# Recognizing a Vibrio AlpA family regulator with a nanobody

A helix that mixes charged and greasy side chains poses a chemical problem: a binder must cover the nonpolar surface without stranding the charges beside it. The target here, an AlpA family phage regulatory protein from Vibrio, presents such a site to a nanobody. All structures and binding effects described are model predictions, not experimental findings.

Target sequence: MKLITLLQVKNLTGLSKTSIYKLMRNGCFPLNIKVGSRSSRWVENEVIEWSRIERLLSNFPEITSTQKRVNWGSVKRVFIS

Starting nanobody: QVQLVESGGGLVQAGGSLRLSCAASESTFSTYAMGWFRQAPGPEREFVATIASSGSFTYYRNSVKGRFTISRDNAKNTVYLQMNNMKPEDTAVYYCAAFEFIPGSLDVKRIYWGQGTQVTVSS

Predicted starting complex, target first:
Amino acid sequence: MKLITLLQVKNLTGLSKTSIYKLMRNGCFPLNIKVGSRSSRWVENEVIEWSRIERLLSNFPEITSTQKRVNWGSVKRVFIS
Amino acid sequence: QVQLVESGGGLVQAGGSLRLSCAASESTFSTYAMGWFRQAPGPEREFVATIASSGSFTYYRNSVKGRFTISRDNAKNTVYLQMNNMKPEDTAVYYCAAFEFIPGSLDVKRIYWGQGTQVTVSS
Repeated sequence: MKLITLLQVKNLTGLSKTSIYKLMRNGCFPLNIKVGSRSSRWVENEVIEWSRIERLLSNFPEITSTQKRVNWGSVKRVFIS
Repeated sequence: QVQLVESGGGLVQAGGSLRLSCAASESTFSTYAMGWFRQAPGPEREFVATIASSGSFTYYRNSVKGRFTISRDNAKNTVYLQMNNMKPEDTAVYYCAAFEFIPGSLDVKRIYWGQGTQVTVSS
């Protein structure tokens, strides 16, 4: 499991910080993991999987943005205590 | 190269439930994102649900959210669609799809389709 920074998430997804956090609040993006008291990280594979599905779904324009409200909060944190 | 075989379709009364299964022929099943699509007479195939390769993320067409649940069992190379509180408008041929991605990329290389299974909801 590889953890990545906000900058790496932005580079991977093309999203702004504001957009990432808005999507997280709406249950539409992988949740971050706090490392120590002040650092936030994301699981790289979760962000890759999210990005792949988002690009795939863009090829089906009848799919609405409300369908992106699937529960991302259940994503496992198996290697972070 | 990937073969997908749907099962579990049939006739159901409105308000009833069905569970579709889609078995994949490949040991690399765990690397594919999977989806269910449906086609009623006339319109093109429409998206129903998709699930990430890990099973951690799911997406639904708005009209089925809360009624349908997609899931996968990577040990059995199988994806499922549990359909509850079914309505006549859910009547369609349901297709399983597997999405192969270009290595190191976000882009789809290939989509594999199953043969389809008929679901009919009587009022």

Numbering is sequential along each chain and follows no antibody scheme. The target's helix carries charged E49, R52 and R55 among nonpolar W50, I53, L56 and L57, with the G27 to P30 loop nearby. The starting nanobody is the first lead, and each step edits the current lead. Edited residues always belong to the binder.

## Step 1: F101->T/G104->S

In CDR3, F101 packs against target R52, which G104 only grazes. The pair is predicted to hurt binding. T101 still meets R52, but the binder shifts, trading several contacts around target E49 and S51 for others. A small threonine may support the arginine less well than a ring, though either edit could be responsible.

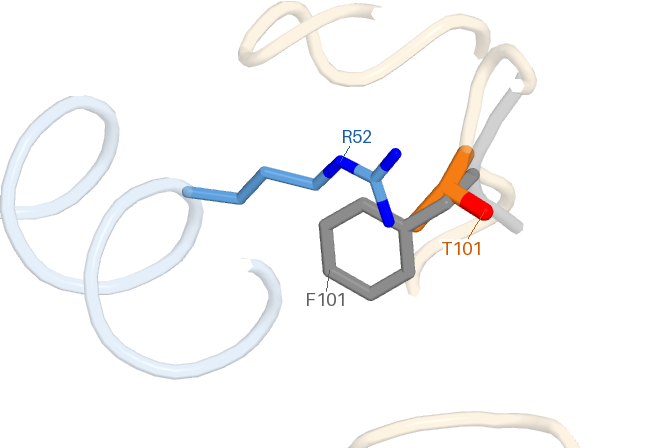
F101->T beside target R52, with the old binder laid onto the new pose, the old side chain gray, the new one orange and the target blue. The close-ups each come from a single predicted structure, whose polar contacts are dashed; the text follows the consensus of the predictions, so the two can differ.

## Step 2: D107->R

D107 in CDR3 forms a salt bridge with target R55. Reversing its charge has a neutral influence on predicted binding. R107 hardly reaches R55, so the bridge seems to be worth little, perhaps because water competes for both charges.

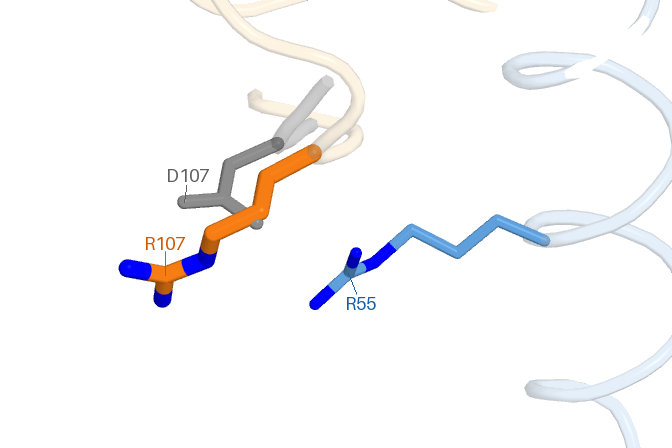
D107->R with target R55.

## Step 3: A33->W/F57->H

A33 in CDR1 brushes target I53, while F57 in CDR2 lies against target P30, E46, E49, W72 and V75. Should both edits be made, recognition is expected to deteriorate. No reliable pose emerges. Tryptophan may crowd the helix, or polar histidine may serve poorly in the phenyl ring's place.

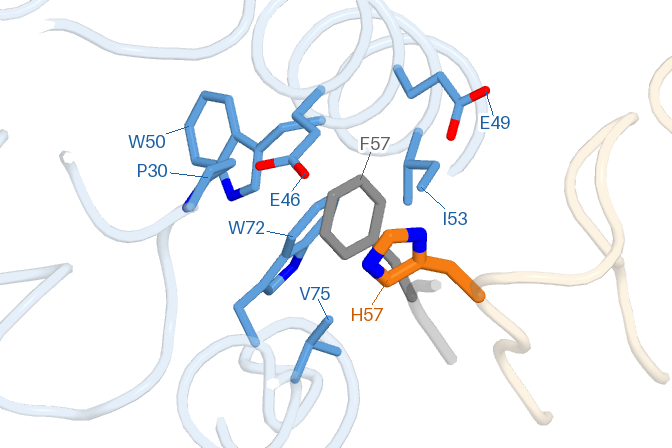
F57->H among target P30, E46, E49, W72 and V75.

## Step 4: F57->S/F101->I

These edits replace the CDR2 ring on target P30 and the CDR3 ring on target R52. In brief, the prediction is far worse. The binder cannot be placed with confidence, plausibly because both loops lose a broad packing surface at once.

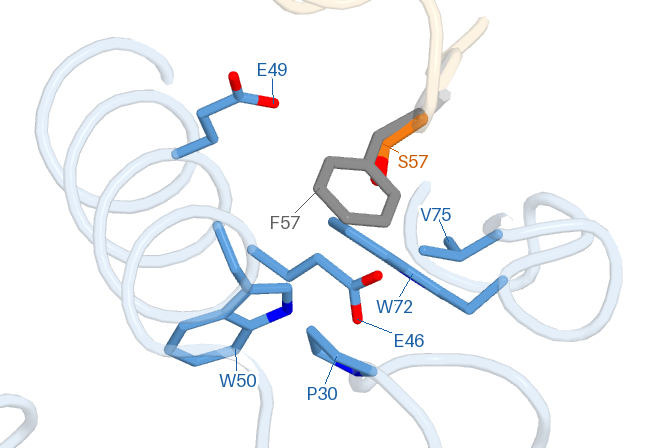
F57->S laid onto the earlier pose, near target P30, E49 and W72.

## Step 5: F101->E

Consider an acid in place of the ring that rests on target R52. It is predicted to hurt binding, and the pose becomes uncertain. Glutamate could in principle pair with arginine, but this position appears to need nonpolar surface more than opposite charge.

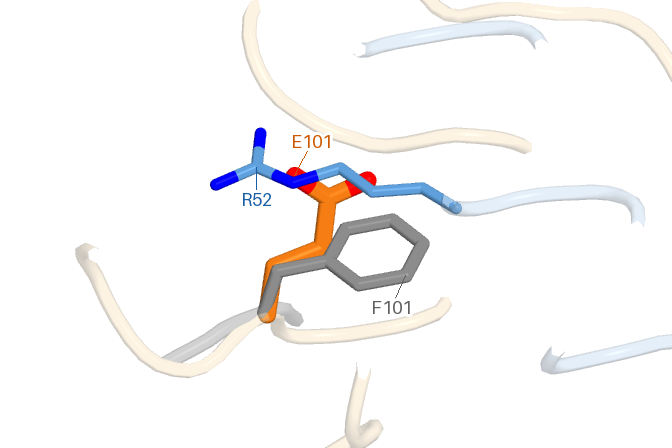
F101->E laid onto the earlier pose, beside target R52.

## Step 6: S105->D

S105 in CDR3 makes a backbone hydrogen bond to target R52. The edit leaves modelled binding about the same. D105 keeps that bond, as suits a main-chain contact, and gains no salt bridge.

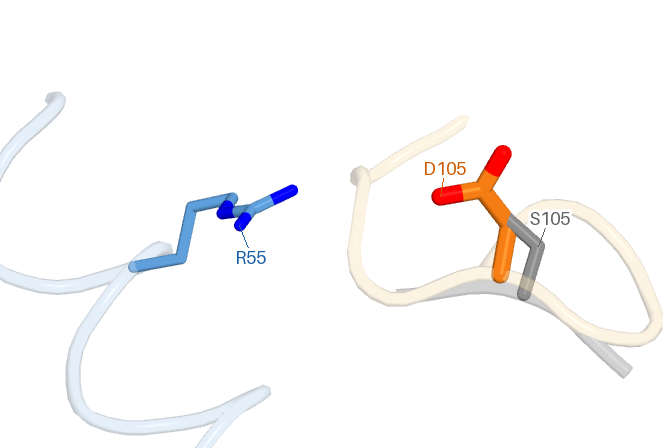
S105->D with target R55.

## Step 7: T50->P

T50 in CDR2 lightly touches target I53 and L57. With proline there, recognition is expected to continue unaltered. P50 also grazes target I63, but such glancing contacts probably bury too little surface to matter.

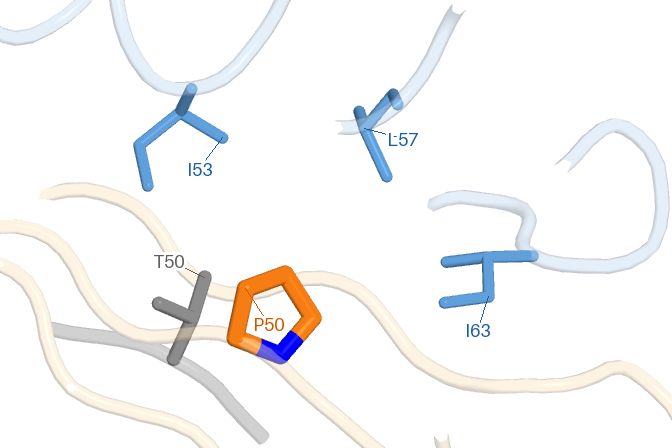
T50->P near target I53, L57 and I63.

## Step 8: F99->L/F101->M

In CDR3, F99 packs on target L56 and F101 on target R52. The computed verdict, in a word, is worse. No dependable pose remains. Both replacements are hydrophobic, so greasiness alone seems insufficient at one or both positions.

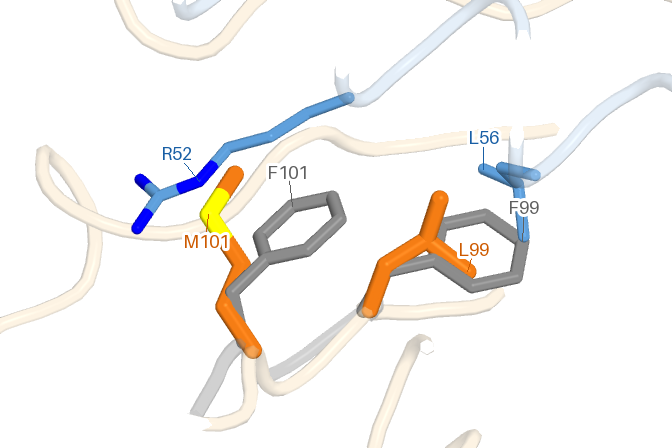
F99->L/F101->M laid onto the earlier pose, with target R52 and L56.

## Step 9: F101->I

Take the isoleucine edit alone, again replacing the ring on target R52. It is predicted to hurt binding, and the pose is unresolved. A flat aromatic face can lie along arginine in a way that a branched chain cannot, which may explain the loss. The steeper fall in step 4 suggests that F57->S carries its own cost.

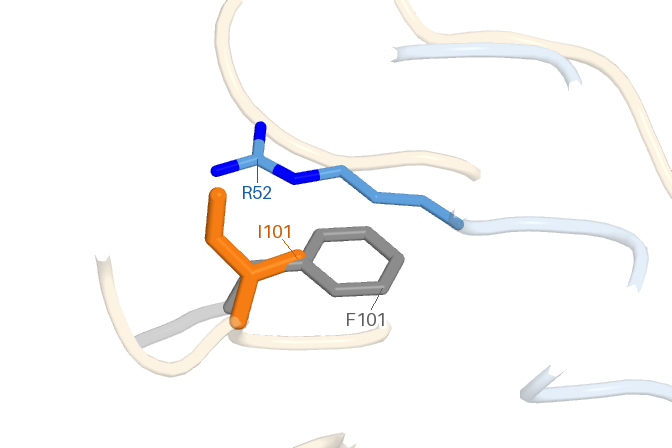
F101->I laid onto the earlier pose, beside target R52.

## Step 10: T58->E

T58 in CDR2 just reaches target V70. Glutamate here has little influence on predicted binding. The pose shifts and E58 finds no lasting partner, so its charge presumably stays in water.

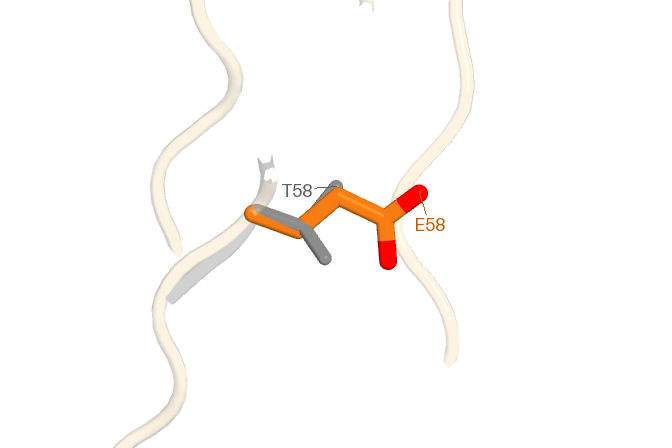
T58->E, with the old binder laid onto the new pose and no target residue close enough to draw.

## Step 11: S53->N/G104->W

S53 in CDR2 skims target E49, and G104 skims target R52. Should both be enlarged, recognition is expected to stay much as it is. The binder moves, yet both contacts remain marginal, so the added bulk apparently finds nothing to grip.

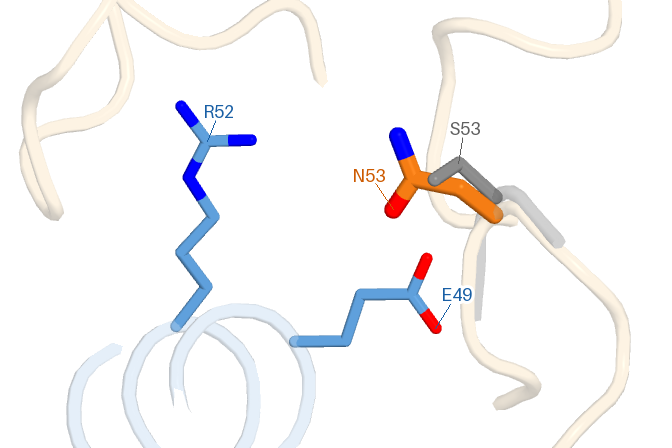
S53->N near target E49 and R52.

## Step 12: A52->G/S53->P

A52 in CDR2 packs on target E49, which S53 scarcely meets. The predicted effect is best summed up as neutral. P53 takes over the packing as G52 lets go, and binder F99 and I111 reach target F60, all without net benefit. The starting design remains the lead.

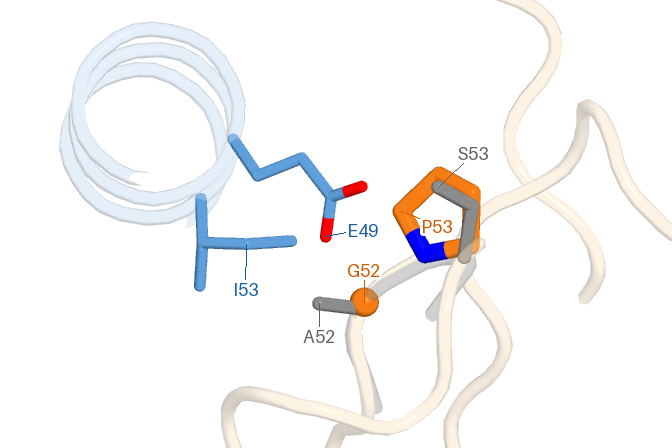
A52->G/S53->P with target E49 and I53.

## Step 13: F99->L

Now consider leucine alone in place of the ring on target L56. It is predicted to help binding, and this design becomes the current lead. L99 still packs on L56, but the binder resettles: A33 presses on target I53, F57 gains target C28, and S53 bonds to target E49 as A52 and S54 release it. The gain may come from this reseating, and F101->M now looks the likelier cause of the loss in step 8.

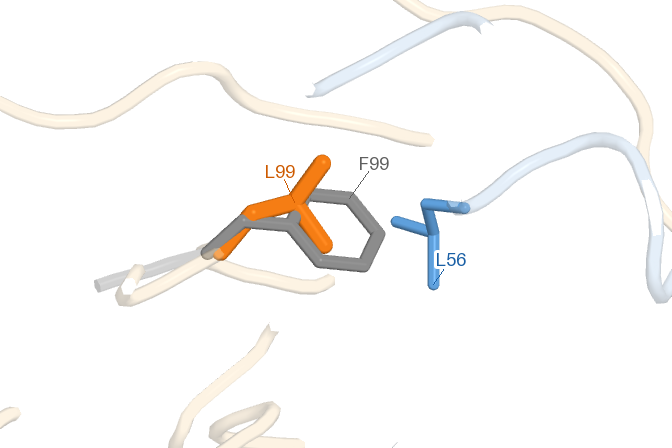
F99->L beside target L56, with the old binder laid onto the new pose.

## Step 14: A52->Y/I102->T

In the current lead, A52 grazes target E49 and I53, and I102 in CDR3 makes a backbone hydrogen bond to target R52. The pair strongly disfavors binding in the prediction. No credible pose is found. Tyrosine may not fit so near the helix, or threonine may unsettle CDR3.

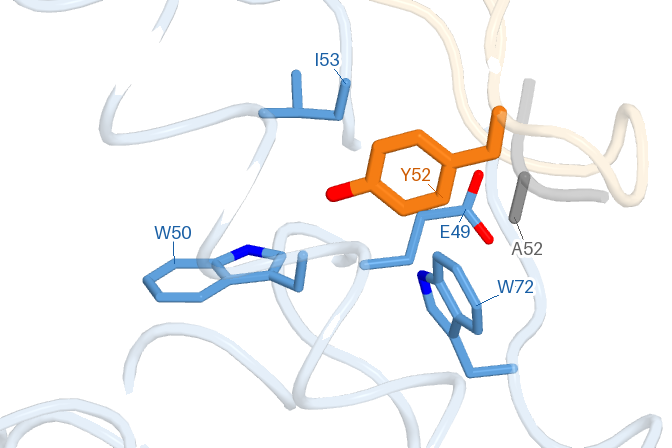
A52->Y among target E49, W50, I53 and W72.

## Step 15: T58->P/F101->A

T58 now shares a main-chain hydrogen bond with target G27, and F101 still covers target R52. Should both edits be made, recognition is expected to deteriorate sharply. The pose is no longer defined. Alanine strips away the ring, while proline restricts the backbone and lacks an amide hydrogen, so both may contribute.

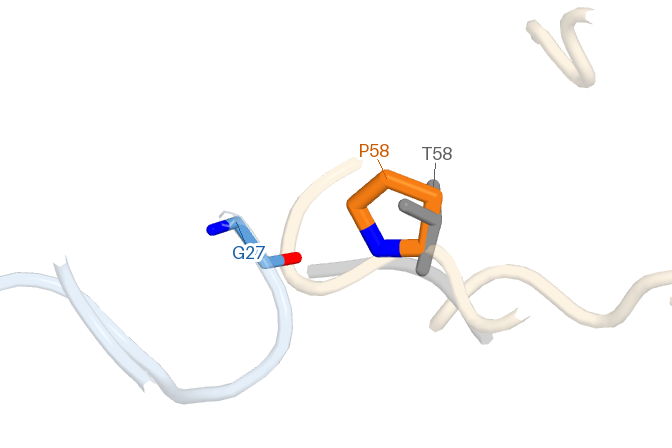
T58->P laid onto the earlier pose, near target G27.

## Step 16: S53->R/D107->G

S53 hydrogen-bonds to target E49 through both backbone and side chain, and D107 pairs with target R55. In a word, the prediction is better, and both edits pass into the current lead. R53 keeps the backbone bond, lies along E49 and forms a salt bridge with it. The pose shifts, binder T50 settles on target I53, and G107 gives up the R55 bridge. The new ion pair plausibly outweighs one that seemed dispensable in step 2, though neither edit is tested alone.

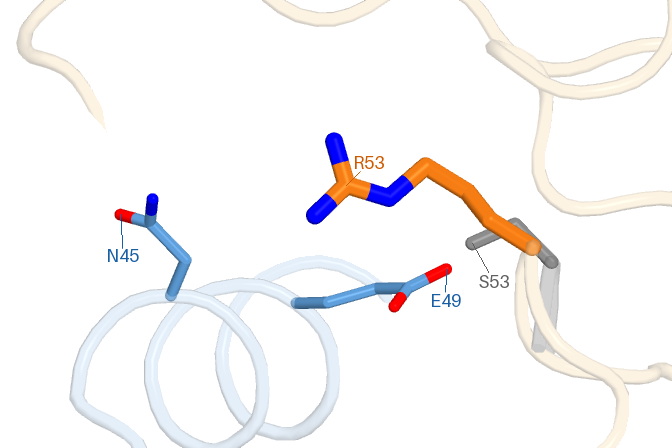
S53->R with target N45 and E49.

## Step 17: S54->N/F57->I

S54 in CDR2 brushes target E46, while F57 nestles among target C28, F29, P30, E49, W50 and I53. Together the edits are predicted to hurt binding badly. No trustworthy pose results. Isoleucine probably cannot span the ring's niche between loop and helix, although N54 may share the blame.

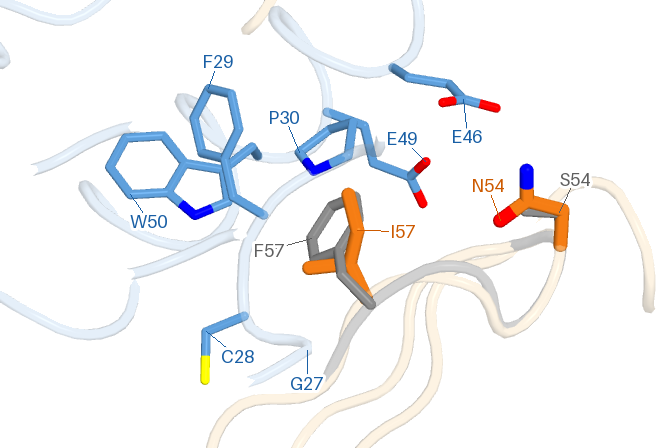
S54->N/F57->I laid onto the earlier pose, near target C28, F29, P30, E46 and W50.

## Step 18: A33->M/I102->Y

A33 packs on target I53, and the backbone of I102 bonds to target R52. Enlarging both heavily disfavors modelled binding. M33 reaches target E49 as well as I53, but the binder shifts and Y102 loses the bond. Binder R53 stops packing on E49 and approaches the like charge of target R52, while F57 slips off target C28 and F29. The extra bulk seems to lever established contacts out of place.

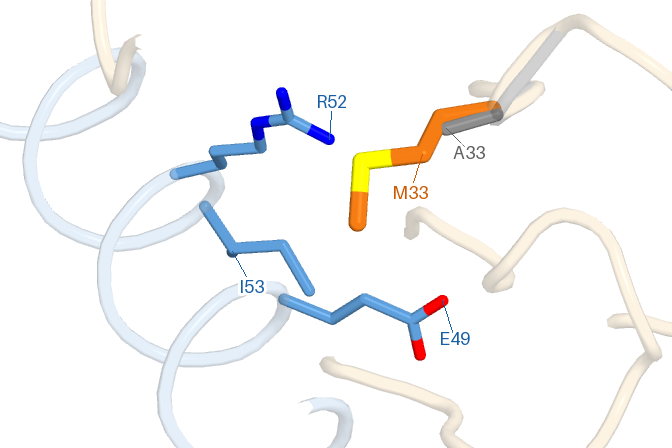
A33->M with target E49, R52 and I53, the old binder laid onto the new pose.

## Step 19: Y59->F/L99->Y

Y59 in CDR2 hydrogen-bonds to target W50 and packs on W50, I53 and L57, while L99 rests on target L56. With both edits, recognition is expected to improve, and both are kept. F59 gives up the hydrogen bond but retains the packing and adds target E54. Y99 stays on L56, now joined by F101, and T58 gains another bond to the target's G27 backbone, although F57 leaves I53. Fuller coverage of L56 may explain the gain, but the edits are not separated. Since leucine outperforms phenylalanine in step 13, position 99 shows no simple preference for rings.

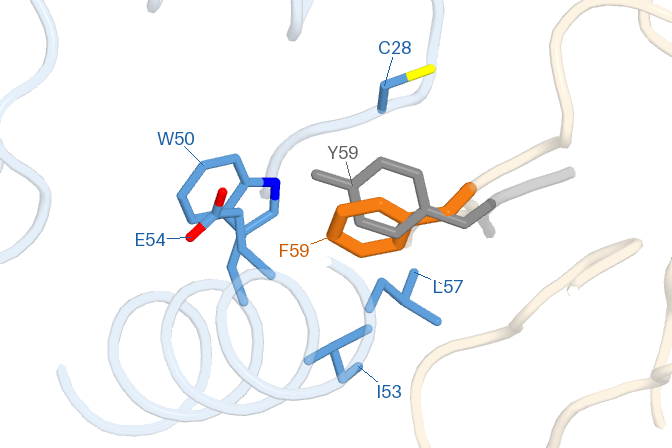
Y59->F among target C28, W50, I53, E54 and L57.

## What this target wants from a binder

The best design overall comes from step 19 and carries S53->R/Y59->F/F99->Y/D107->G relative to the start. Its predicted binding is far better than the starting design's, and its modelled interface is confident.

Final nanobody: QVQLVESGGGLVQAGGSLRLSCAASESTFSTYAMGWFRQAPGPEREFVATIARSGSFTFYRNSVKGRFTISRDNAKNTVYLQMNNMKPEDTAVYYCAAYEFIPGSLGVKRIYWGQGTQVTVSS

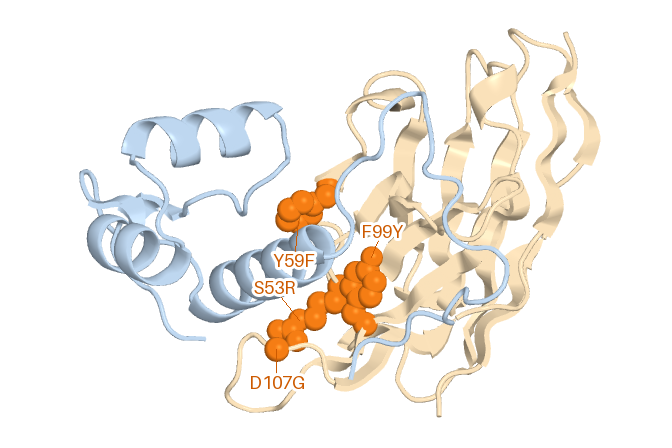
The whole final complex, with the target pale blue, the binder pale orange and the side chains that differ from the start as orange spheres.

The predictions favor broad nonpolar packing along the helix. Binder F101 covers target R52, I53 and L56, and every design that replaces it fares worse. F57 spans the target's C28 to P30 loop and W50, and also appears to need its ring, though it is only edited in pairs. An aromatic residue at 59 covers target W50, I53 and L57, and leucine or tyrosine at 99 suits target L56. Framework F37 and F47 meet target F60 and L57, but are untested.

Among polar contacts, the predictions favor arginine at 53 facing target E49, along with backbone bonds from T58 to target G27 and from I102 and S105 to target R52. The salt bridge from position 107 appears expendable, and added acids at 58 or 105 bring nothing. The edits to avoid are smaller or non-aromatic side chains at 101 and 57 and, on the evidence of paired edits only, bulk at 33 or 52, replacement of I102, and proline at 58.